RelE is a bacterial toxin that cuts messenger RNA on the ribosome, and the question here is how an antibody Fv can hold one face of it. The chemical problem is mixed charge. Two helices present many lysines with several glutamates and an aspartate scattered among them, while a strand and a tyrosine next to them offer a small greasy patch. A side chain that pleases one neighbour can therefore offend the next. Everything below, structures and outcomes alike, is computed by a prediction model; nothing has been measured in an assay, and whether any of these antibodies really binds is unknown.

The target, RelE: MHRLLFTTQAKKDYEALHGKLKAQVDKGLERICKNPHVGKPLGGELKGSRSERVSSFRIIYRIYEKTVEVLVLVIEHRKSVYGGH
The starting antibody, heavy then light chain: VH: EVQLQESGPSLVKPSQTLSLTCSVTGDSISFFPWSWIRKFPGNKLEYMGYISLGGKTSYHPSLKSRISITRDTSKNQYYLQLNSVTTEDTATYYCASYRGEVWGAGTTVTVSS VL: DIVLTQSPATLSVTPGDSVSLSCRASQSVDDFLHWYQQKSHESPRLLIKYASELMSGIPSRFSGSGSGTDFTLSINSVETEDFGMYFCQQIADNVSTFGGGTKLEIK

Predicted starting complex, target first:
């Protein structure tokens, strides 16, 4: 089971969650910790990162296998536009 | 393995402030939300509140005027402060992980003259 | 506040019986409901998370079902170590709430 780490931005994103959305994101983070490869690999500027969909949001993260860690980069609304592919 | 342990007084006089410490080992408190929960005589549980990974708190509405949850990340401890206690605050107090997977052993606090 | 109503308050059974414990929420909590067991002089133990996900190390005779407002904890063939208190908890709100508990006792 991987350890969760959060960037400063991801901490702010997490702190802004409440209600059922917070509960859904927590469940998504648990899925990622049990199996970090559940998220979809990202390309382009986000190559090396993965995205796990949670309701209207997504969790963008990186896997560090040597230290058995997951770094959460952002938790954002999935209608956000990220770089063109 | 994550372990939690409560410490503090077992007896507090009415109108005083109840202060408890939760010592956490096996993980950093700055990476997860951490909770205080109490069990009254008669087996009723009350979720008192939590402190999140960025230090933001959320409290049970009935306690909001009297409760403070704080932390010291350098000591890997978080704290409960409950002001103006009455005999109705007599309970077993637990620290627990926000997800409820890990609990301390609990500490019984009696509020009595 | 989301109110959780557990019934019955007390359930008296003989070892080997199969039982169901009810938890009803005052509004939908989707599947954001946990079940705990608490024996005398022990801390609560998480049995089931997210209505139906059995925790590692919990016997398979325990199962959870339901979503929205109506939830059930089932124990197939109660064993003597299963007697104690059972609580549901909603985690759909920022500050969660617990049900009033069901005492499972020997008949």
């Amino acid at each position: 089971m991987h350890r969760l780490l959060f960037t400063t931005q991801a901490k702010k994103d997490y702190e802004a969650l409440h209600g059922k959305l917070k509960a859904q994101v927590d469940k998504g983070l648990e899925r990622i910790c049990k199996n970090p490869h559940v998220g979809k690999p990202l390309g382009g500027e986000l190559k090396g990162s993965r995205s796990e969909r949670v309701s209207s949001f997504r969790i963008i993260y990186r896997i560090y296998e040597k230290t058995v860690e997951v770094l959460v980069l952002v938790i954002e609304h999935r209608k956000s536009v990220y770089g063109g592919h | 393995e994550v372990q939690l342990q409560e410490s503090g007084p077992s007896l507090v006089k009415p109108s005083q402030t109840l202060s408890l410490t939760c010592s956490v080992t096996g993980d950093s408190i700055s990476f997860f939300p951490w909770s205080w929960i109490r069990k009254f005589p008669g087996n009723k549980l009350e979720y008192m509140g939590y402190i999140s990974l960025g230090g933001k708190t959320s409290y049970h509405p009935s306690l909001k005027s009297r409760i403070s949850i704080t932390r010291d990340t350098s000591k890997n401890q978080y704290y409960l402060q409950l002001n103006s206690v009455t005999t109705e605050d007599t309970a077993t107090y637990y620290c627990a992980s926000y997800r409820g997977e890990v609990w301390g052993a609990g500490t019984t606090v009696t509020v009595s003259s | 506040d989301i109110v959780l109503t557990q019934s019955p308050a007390t359930l008296s059974v003989t070892p080997g019986d199969s039982v169901s414990l009810s938890c009803r929420a005052s509004q939908s909590v989707d599947d954001f409901l946990h079940w705990y067991q608490q024996k005398s002089h022990e801390s609560p133990r998480l049995l089931i998370k997210y209505a139906s996900e059995l925790m590692s190390g919990i016997p398979s005779r325990f199962s959870g079902s339901g979503s929205g407002t109506d939830f059930t904890l089932s124990i197939n063939s109660v064993e003597t170590e299963d007697f104690g208190m059972y609580f549901c908890q909603q985690i759909a709100d920022n500050v969660s709430t617990f049900g009033g508990g069901t005492k499972l006792e020997i008949k």

Residue numbers simply count along each chain as shown, not by an antibody numbering scheme. In the starting model, the heavy chain covers the greasy patch: Phe31 lies against target Arg3 and Leu5, and Leu53 sits on target Phe6, Lys11 and Tyr14. The light chain handles the lysines, with Asp30 paired to target Lys20, Asp31 to target Lys27, and Phe32 lying across target Lys20, Ala23 and Gln24. Each trial edits the best design so far, which I call the reference.

Trial 1 puts threonine in place of heavy Ser30, in CDR-H1. If the starting antibody is edited this way, it is predicted to bind RelE more strongly, so this becomes the reference. Serine only grazes target Lys11, and threonine does the same. The contacts don't explain the gain.

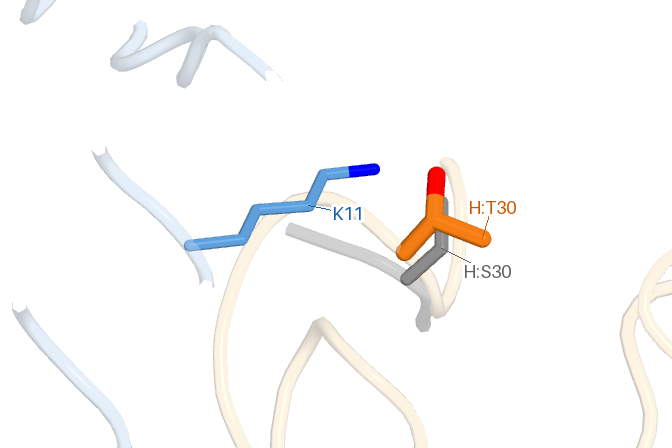
Threonine in place of heavy Ser30, with the old side chain in gray, the new one in orange and target Lys11 in blue. Only one of the repeated predictions is pictured each time, with dashes for its possible hydrogen bonds; a bond that most other predictions lack is treated as absent in the text.

Trial 2 puts tyrosine in place of heavy Ser58, in CDR-H2. Predicted binding after this edit is weaker, and the reference stays. Ser58 has no steady contact with the target; Tyr58 only brushes target Glu15 and Lys22. Nearby, heavy Ser52 gains a hydrogen bond to Glu15, but the one from the backbone of heavy Gly55 to Glu15 goes, as does the contact of heavy Phe32 with target Leu4. Those losses may outweigh the little that the tyrosine adds.

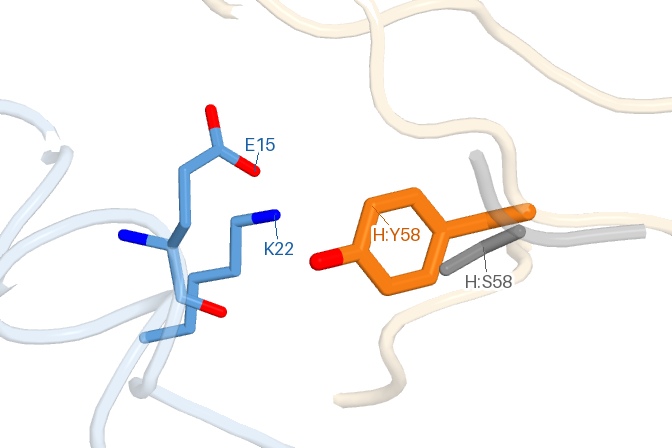
Tyrosine in place of heavy Ser58, shown with target Glu15 and Lys22.

Trial 3 puts arginine in place of light Asn94, in CDR-L3. For this variant, computed affinity relative to the reference falls a long way, and the edit is dropped. Asn94 lies against target His18 and hydrogen-bonds to it and to the backbone of Gly19. Arg94 keeps the His18 contacts but loses the one to Gly19. A likely further cost is its positive charge, brought to a face already rich in lysine.

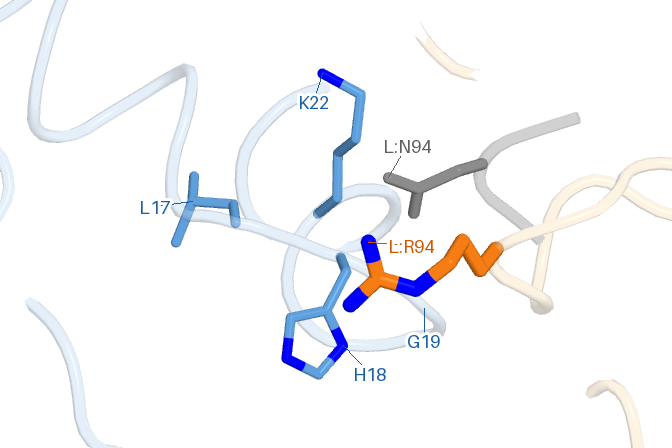
Arginine in place of light Asn94, shown with target Leu17, His18, Gly19 and Lys22.

In trial 4 it is proline in place of light Ala92, also in CDR-L3, that is being evaluated, and the resulting binder is modelled as a looser one than the reference, which stands. Ala92 shares a backbone-to-backbone hydrogen bond with target Lys20 and rests against it. Pro92 only skims Gly19, Lys20 and Ala23. Proline is poorly suited to backbone hydrogen bonding, which probably matters here, and the light Ser28 backbone bond to Lys20 disappears too.

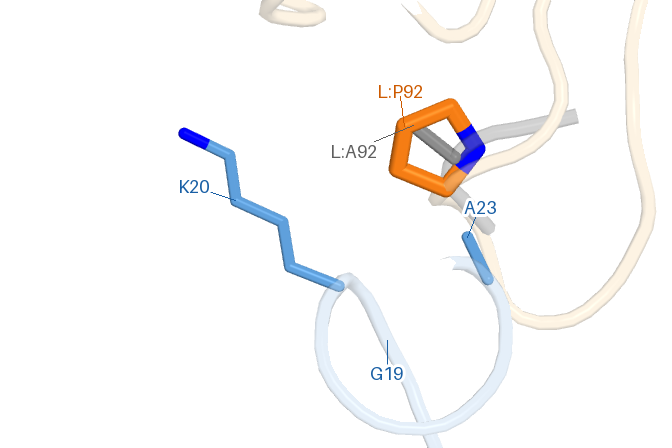
Proline in place of light Ala92, shown with target Gly19, Lys20 and Ala23.

Trial 5 makes three edits together: threonine in place of heavy Phe31, tyrosine in place of heavy Phe32, and arginine in place of light Asn94. If the reference is edited by all three, it is expected to bind less strongly, so they are not kept. Phe31 gives up target Arg3 and Leu5, with Thr31 only grazing Leu4. Phe32 leaves Leu4, Phe6 and Tyr14, and Tyr32 finds no steady partner. Arg94 hardly reaches Gly19. Since Arg94 alone already does badly in trial 3, the loss can't be pinned on the heavy chain edits.

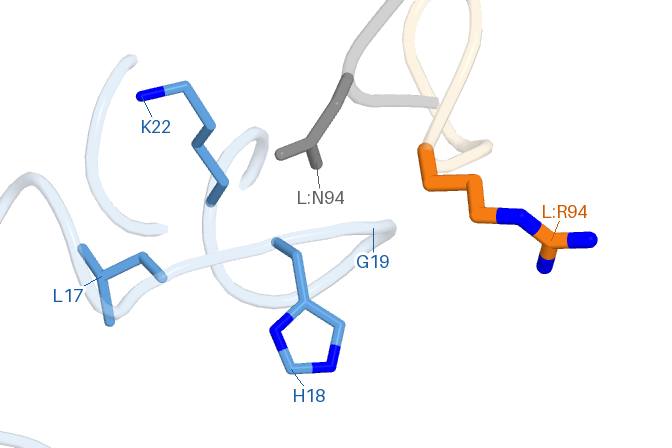
Arginine in place of light Asn94 in the triple variant, shown with target Leu17, His18, Gly19 and Lys22.

Trial 6 puts tryptophan in place of heavy Phe31. Predicted binding after this edit is about the same, and the reference is unchanged. Both side chains lie against target Arg3 and Leu5. One large aromatic seems to do the job of another, and the extra size buys nothing visible.

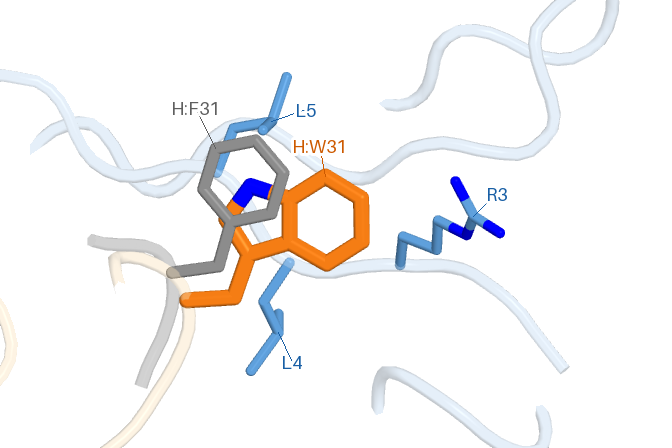
Tryptophan in place of heavy Phe31, shown with target Arg3, Leu4 and Leu5.

Trial 7 puts tyrosine in place of light Phe32, in CDR-L1. For this variant, modelled affinity relative to the reference falls, and phenylalanine stays. Phe32 covers target Lys20, Ala23 and Gln24; Tyr32 keeps the last two but loses Lys20, and light Ala92 loses its packing there as well. The added hydroxyl makes the ring more polar, and it finds no hydrogen bond to the target in return, a plausible reason for the drop.

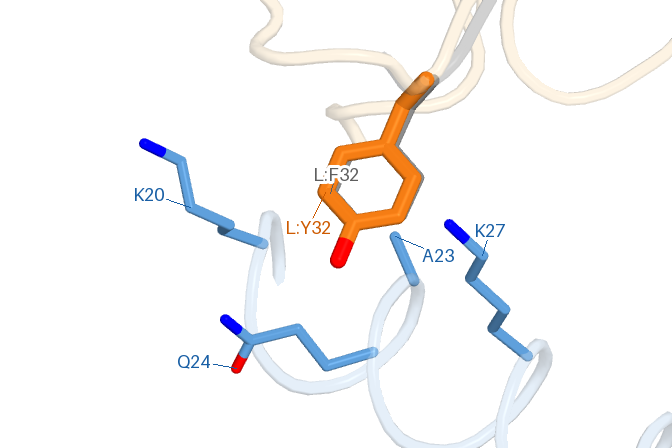
Tyrosine in place of light Phe32, shown with target Lys20, Ala23, Gln24 and Lys27.

In trial 8 it is glutamate in place of heavy Pro33, in CDR-H1, that is being evaluated, and the resulting binder is predicted to be a tighter one than the reference, so it takes over that role. Pro33 merely rests against target Tyr14. Glu33 keeps that contact, adds a hydrogen bond to Tyr14 and forms a salt bridge with target Lys22. The new pairing of opposite charges is the likeliest source of the gain.

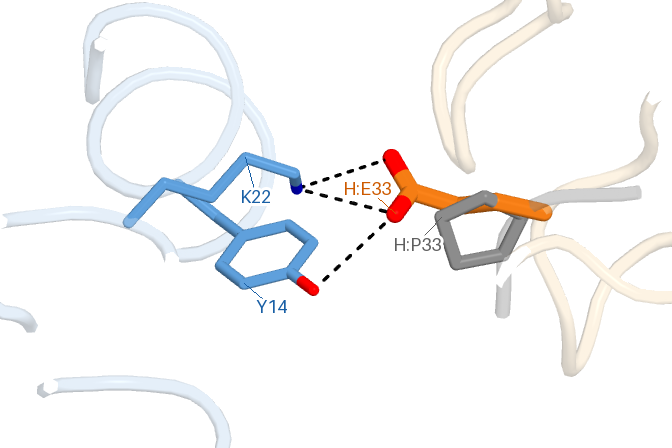
Glutamate in place of heavy Pro33, shown with target Tyr14 and Lys22.

Trial 9 puts lysine in place of heavy Leu53, in CDR-H2. If the reference is edited this way, it is predicted to bind less strongly, and leucine remains. Leu53 sits on target Phe6 and Tyr14; Lys53 holds on to Phe6 only. Heavy Lys56 also drops its hydrogen bond to the backbone of Glu15. A charged chain probably suits this greasy patch less well than leucine does.

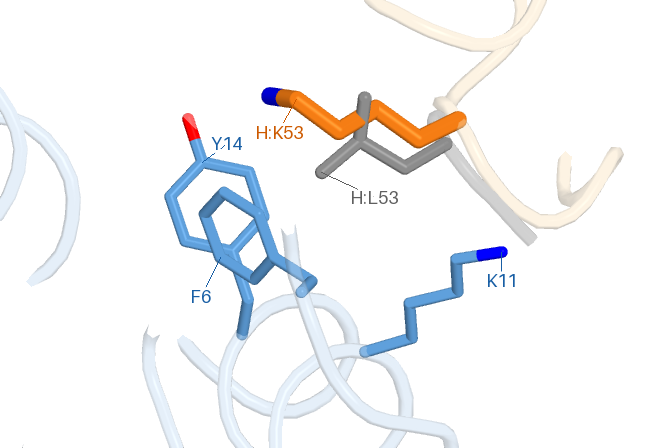
Lysine in place of heavy Leu53, shown with target Phe6, Lys11 and Tyr14.

Trial 10 combines leucine in place of heavy Gly55, threonine in place of light Asp30, and proline in place of light Phe32. Predicted binding after these edits is much weaker, and none is carried forward. In the reference, Gly55 gives a backbone hydrogen bond to target Glu15, Asp30 pairs with Lys20, and Phe32 covers Lys20, Ala23, Gln24 and Lys27. The model can't place the variant reliably, so there are no new contacts to read. Removing both the acid and the ring beside Lys20 may well hurt, but the trial doesn't separate the three edits.

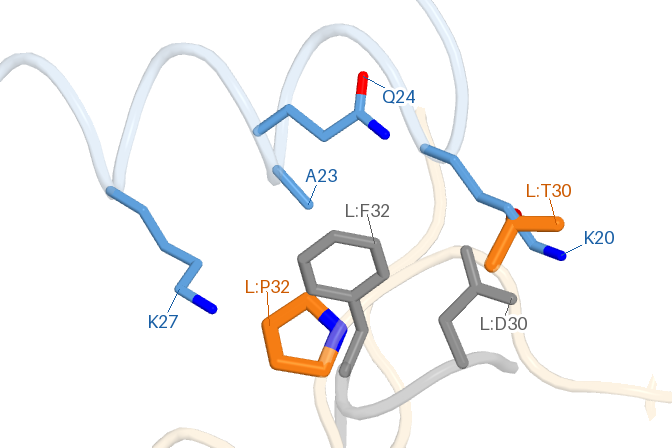
Proline in place of light Phe32 and threonine in place of light Asp30, with the variant laid onto the earlier design's pose near target Lys20, Ala23, Gln24 and Lys27.

Trial 11 puts asparagine in place of light Ser28, in CDR-L1. For this variant, computed affinity relative to the reference stays roughly level, so nothing is carried forward. Residue 28 hydrogen-bonds to target Lys20 through its own backbone before and after, which probably explains why the side chain matters little.

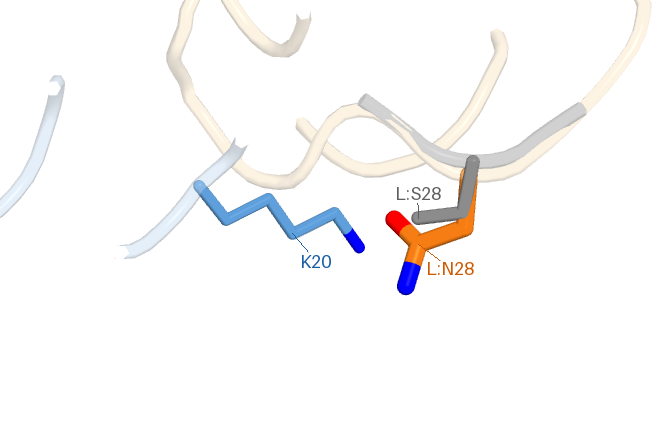
Asparagine in place of light Ser28, shown with target Lys20.

In trial 12 it is asparagine in place of heavy Phe31, glutamine in place of heavy Gly54 and tyrosine in place of heavy Ser58 that are being evaluated together, and the resulting binder is modelled as tighter than the reference, which it replaces. Asn31 only skims target Arg3, Leu4 and Leu5, where Phe31 lay against Arg3 and Leu5. Gly54 trades a backbone hydrogen bond to Glu15 for a side chain, Gln54, that lies along Lys11, Lys12 and Glu15. Tyr58 now hydrogen-bonds to Glu15, which it didn't do in trial 2. The new polar reach around Glu15 may be what helps, though no single edit can claim the credit. One blemish is that heavy Glu33 now sits close to Glu15, like charge to like.

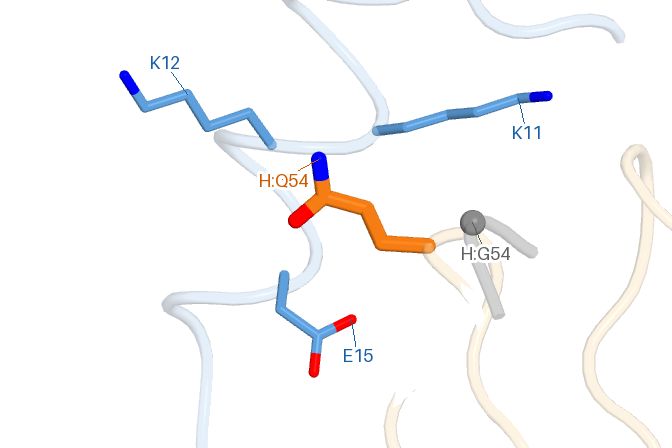
Glutamine in place of heavy Gly54, shown with target Lys11, Lys12 and Glu15.

Trial 13 puts glycine in place of heavy Ser52. If the reference is edited this way, it is predicted to bind about as strongly, and serine stays. Ser52 hydrogen-bonds to target Glu15, and Gly52 hardly meets it. Tyr58 loses its bond to Glu15 too, but the backbones of heavy Leu53, Gln54 and Lys56 all gain one, which seems to make up the difference.

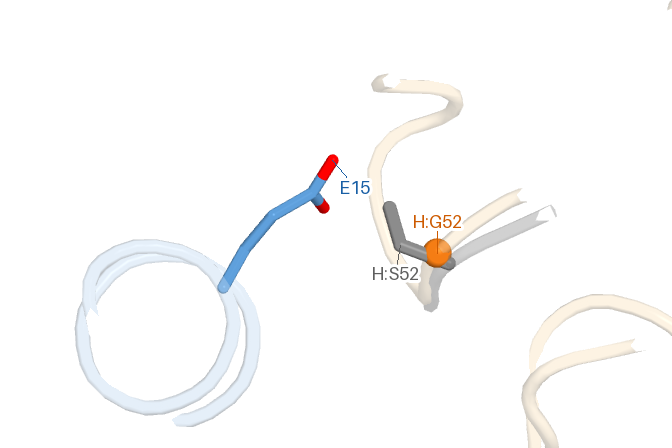
Glycine in place of heavy Ser52, shown with target Glu15.

Trial 14 combines asparagine in place of heavy Lys56, phenylalanine in place of heavy Tyr98, and serine in place of light Phe32. Predicted binding after these edits is far weaker, and the reference holds. Lys56 lies against target Glu15, Tyr98 against Lys22, and Phe32 across Lys20, Ala23 and Gln24. Again the variant has no trustworthy placement. Loss of the light chain ring is a reasonable suspect, since even tyrosine costs something there, but the three edits aren't separated.

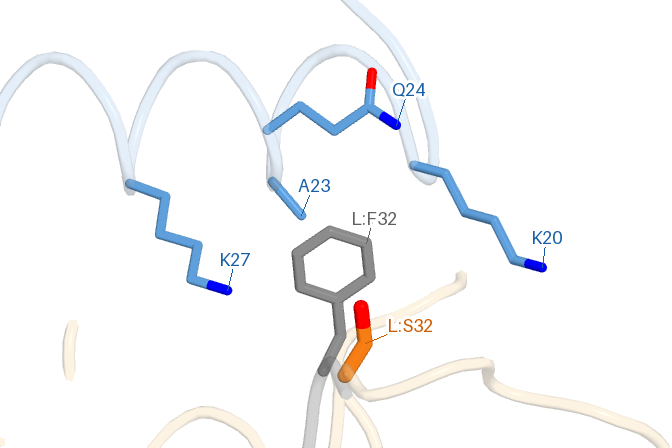
Serine in place of light Phe32, with the variant laid onto the earlier design's pose near target Lys20, Ala23, Gln24 and Lys27.

Trial 15 combines aspartate in place of heavy Glu33, glutamate in place of light Asp30, and arginine in place of light Asn94. For this variant, predicted affinity relative to the reference drops sharply, and all three are discarded. The antibody settles elsewhere on RelE: Asp33 pairs with target Arg50 instead of Lys22, light Glu30 with Lys34 instead of Lys20, and Arg94 with Glu65. With the whole pose moved, the contacts can't say which edit does the damage, though Arg94 is costly by itself in trial 3.

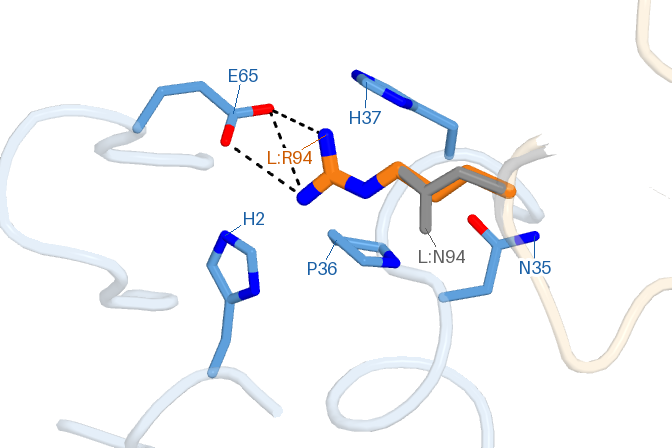
Arginine in place of light Asn94, with the old binder laid onto the new pose near target His2, Asn35, Pro36, His37 and Glu65.

In trial 16 it is valine in place of light Ile91, in CDR-L3, that is being evaluated, and the resulting binder is modelled as about as tight as the reference, which is kept. Both side chains just touch target Ala23. They are similar in size and equally greasy, so a level result is no surprise.

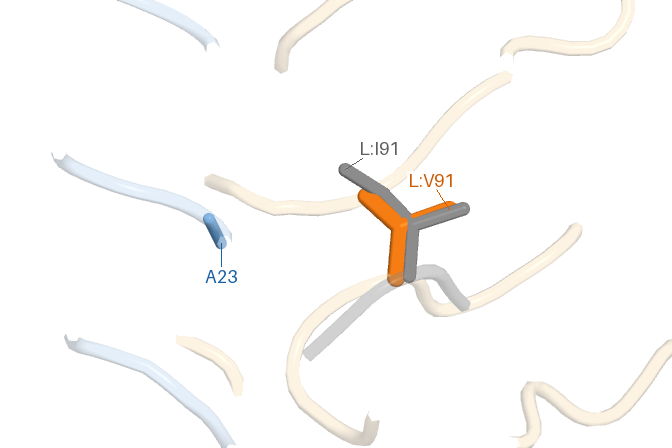
Valine in place of light Ile91, shown with target Ala23.

Trial 17 puts tyrosine in place of heavy Phe32. If the reference is edited this way, it is expected to bind about as strongly, and phenylalanine stays. Neither ring has a steady contact with the target in this design, which fits the flat outcome.

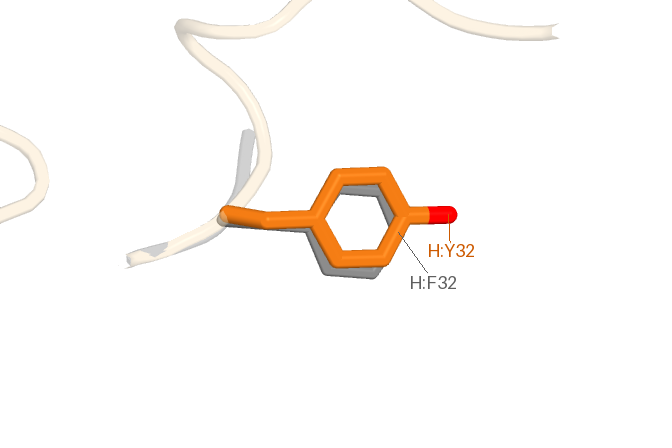
Tyrosine in place of heavy Phe32, with no target residue close enough to be drawn.

The overall best is the design from trial 12, with heavy Thr30, Asn31, Glu33, Gln54 and Tyr58, and it is predicted to bind far more strongly than the starting antibody.

The best design, heavy then light chain: VH: EVQLQESGPSLVKPSQTLSLTCSVTGDSITNFEWSWIRKFPGNKLEYMGYISLQGKTYYHPSLKSRISITRDTSKNQYYLQLNSVTTEDTATYYCASYRGEVWGAGTTVTVSS VL: DIVLTQSPATLSVTPGDSVSLSCRASQSVDDFLHWYQQKSHESPRLLIKYASELMSGIPSRFSGSGSGTDFTLSINSVETEDFGMYFCQQIADNVSTFGGGTKLEIK

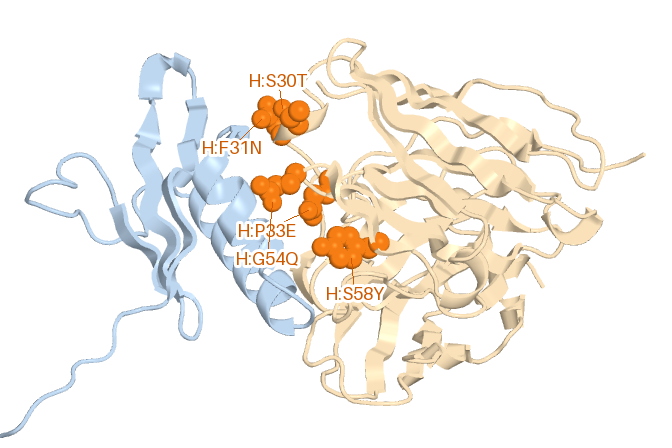
The whole final complex, with the target in pale blue, the binder in pale orange, and the side chains that differ from the start as orange spheres.

So what does this face of RelE want? The predictions favor an acid at heavy 33, where glutamate reaches Lys22, and a greasy side chain at heavy 53, over Phe6 and Tyr14. On the light chain they favor phenylalanine at 32, against Lys20, Ala23 and Gln24: tyrosine alone is worse, and proline and serine appear only in failing combinations. Light 92 does better with alanine than with proline, and light 94 wants small, polar asparagine, not arginine. Aspartate at light 30 looks worth keeping for its pairing with Lys20, but it is only ever changed alongside other edits, so that is less certain.

Around Glu15, polar side chains at heavy 54 and 58 look promising as a set with Asn31. Tyr58 alone, in an earlier design, is worse, so its value seems to depend on its surroundings. Heavy 31 accepts tryptophan as readily as phenylalanine, and heavy 52, light 28 and light 91 tolerate the small changes tried, as does heavy 32 in the final design. The things to avoid are extra positive charge beside the lysines, a charged chain on the greasy patch, and edits that break the light chain's hold on Lys20.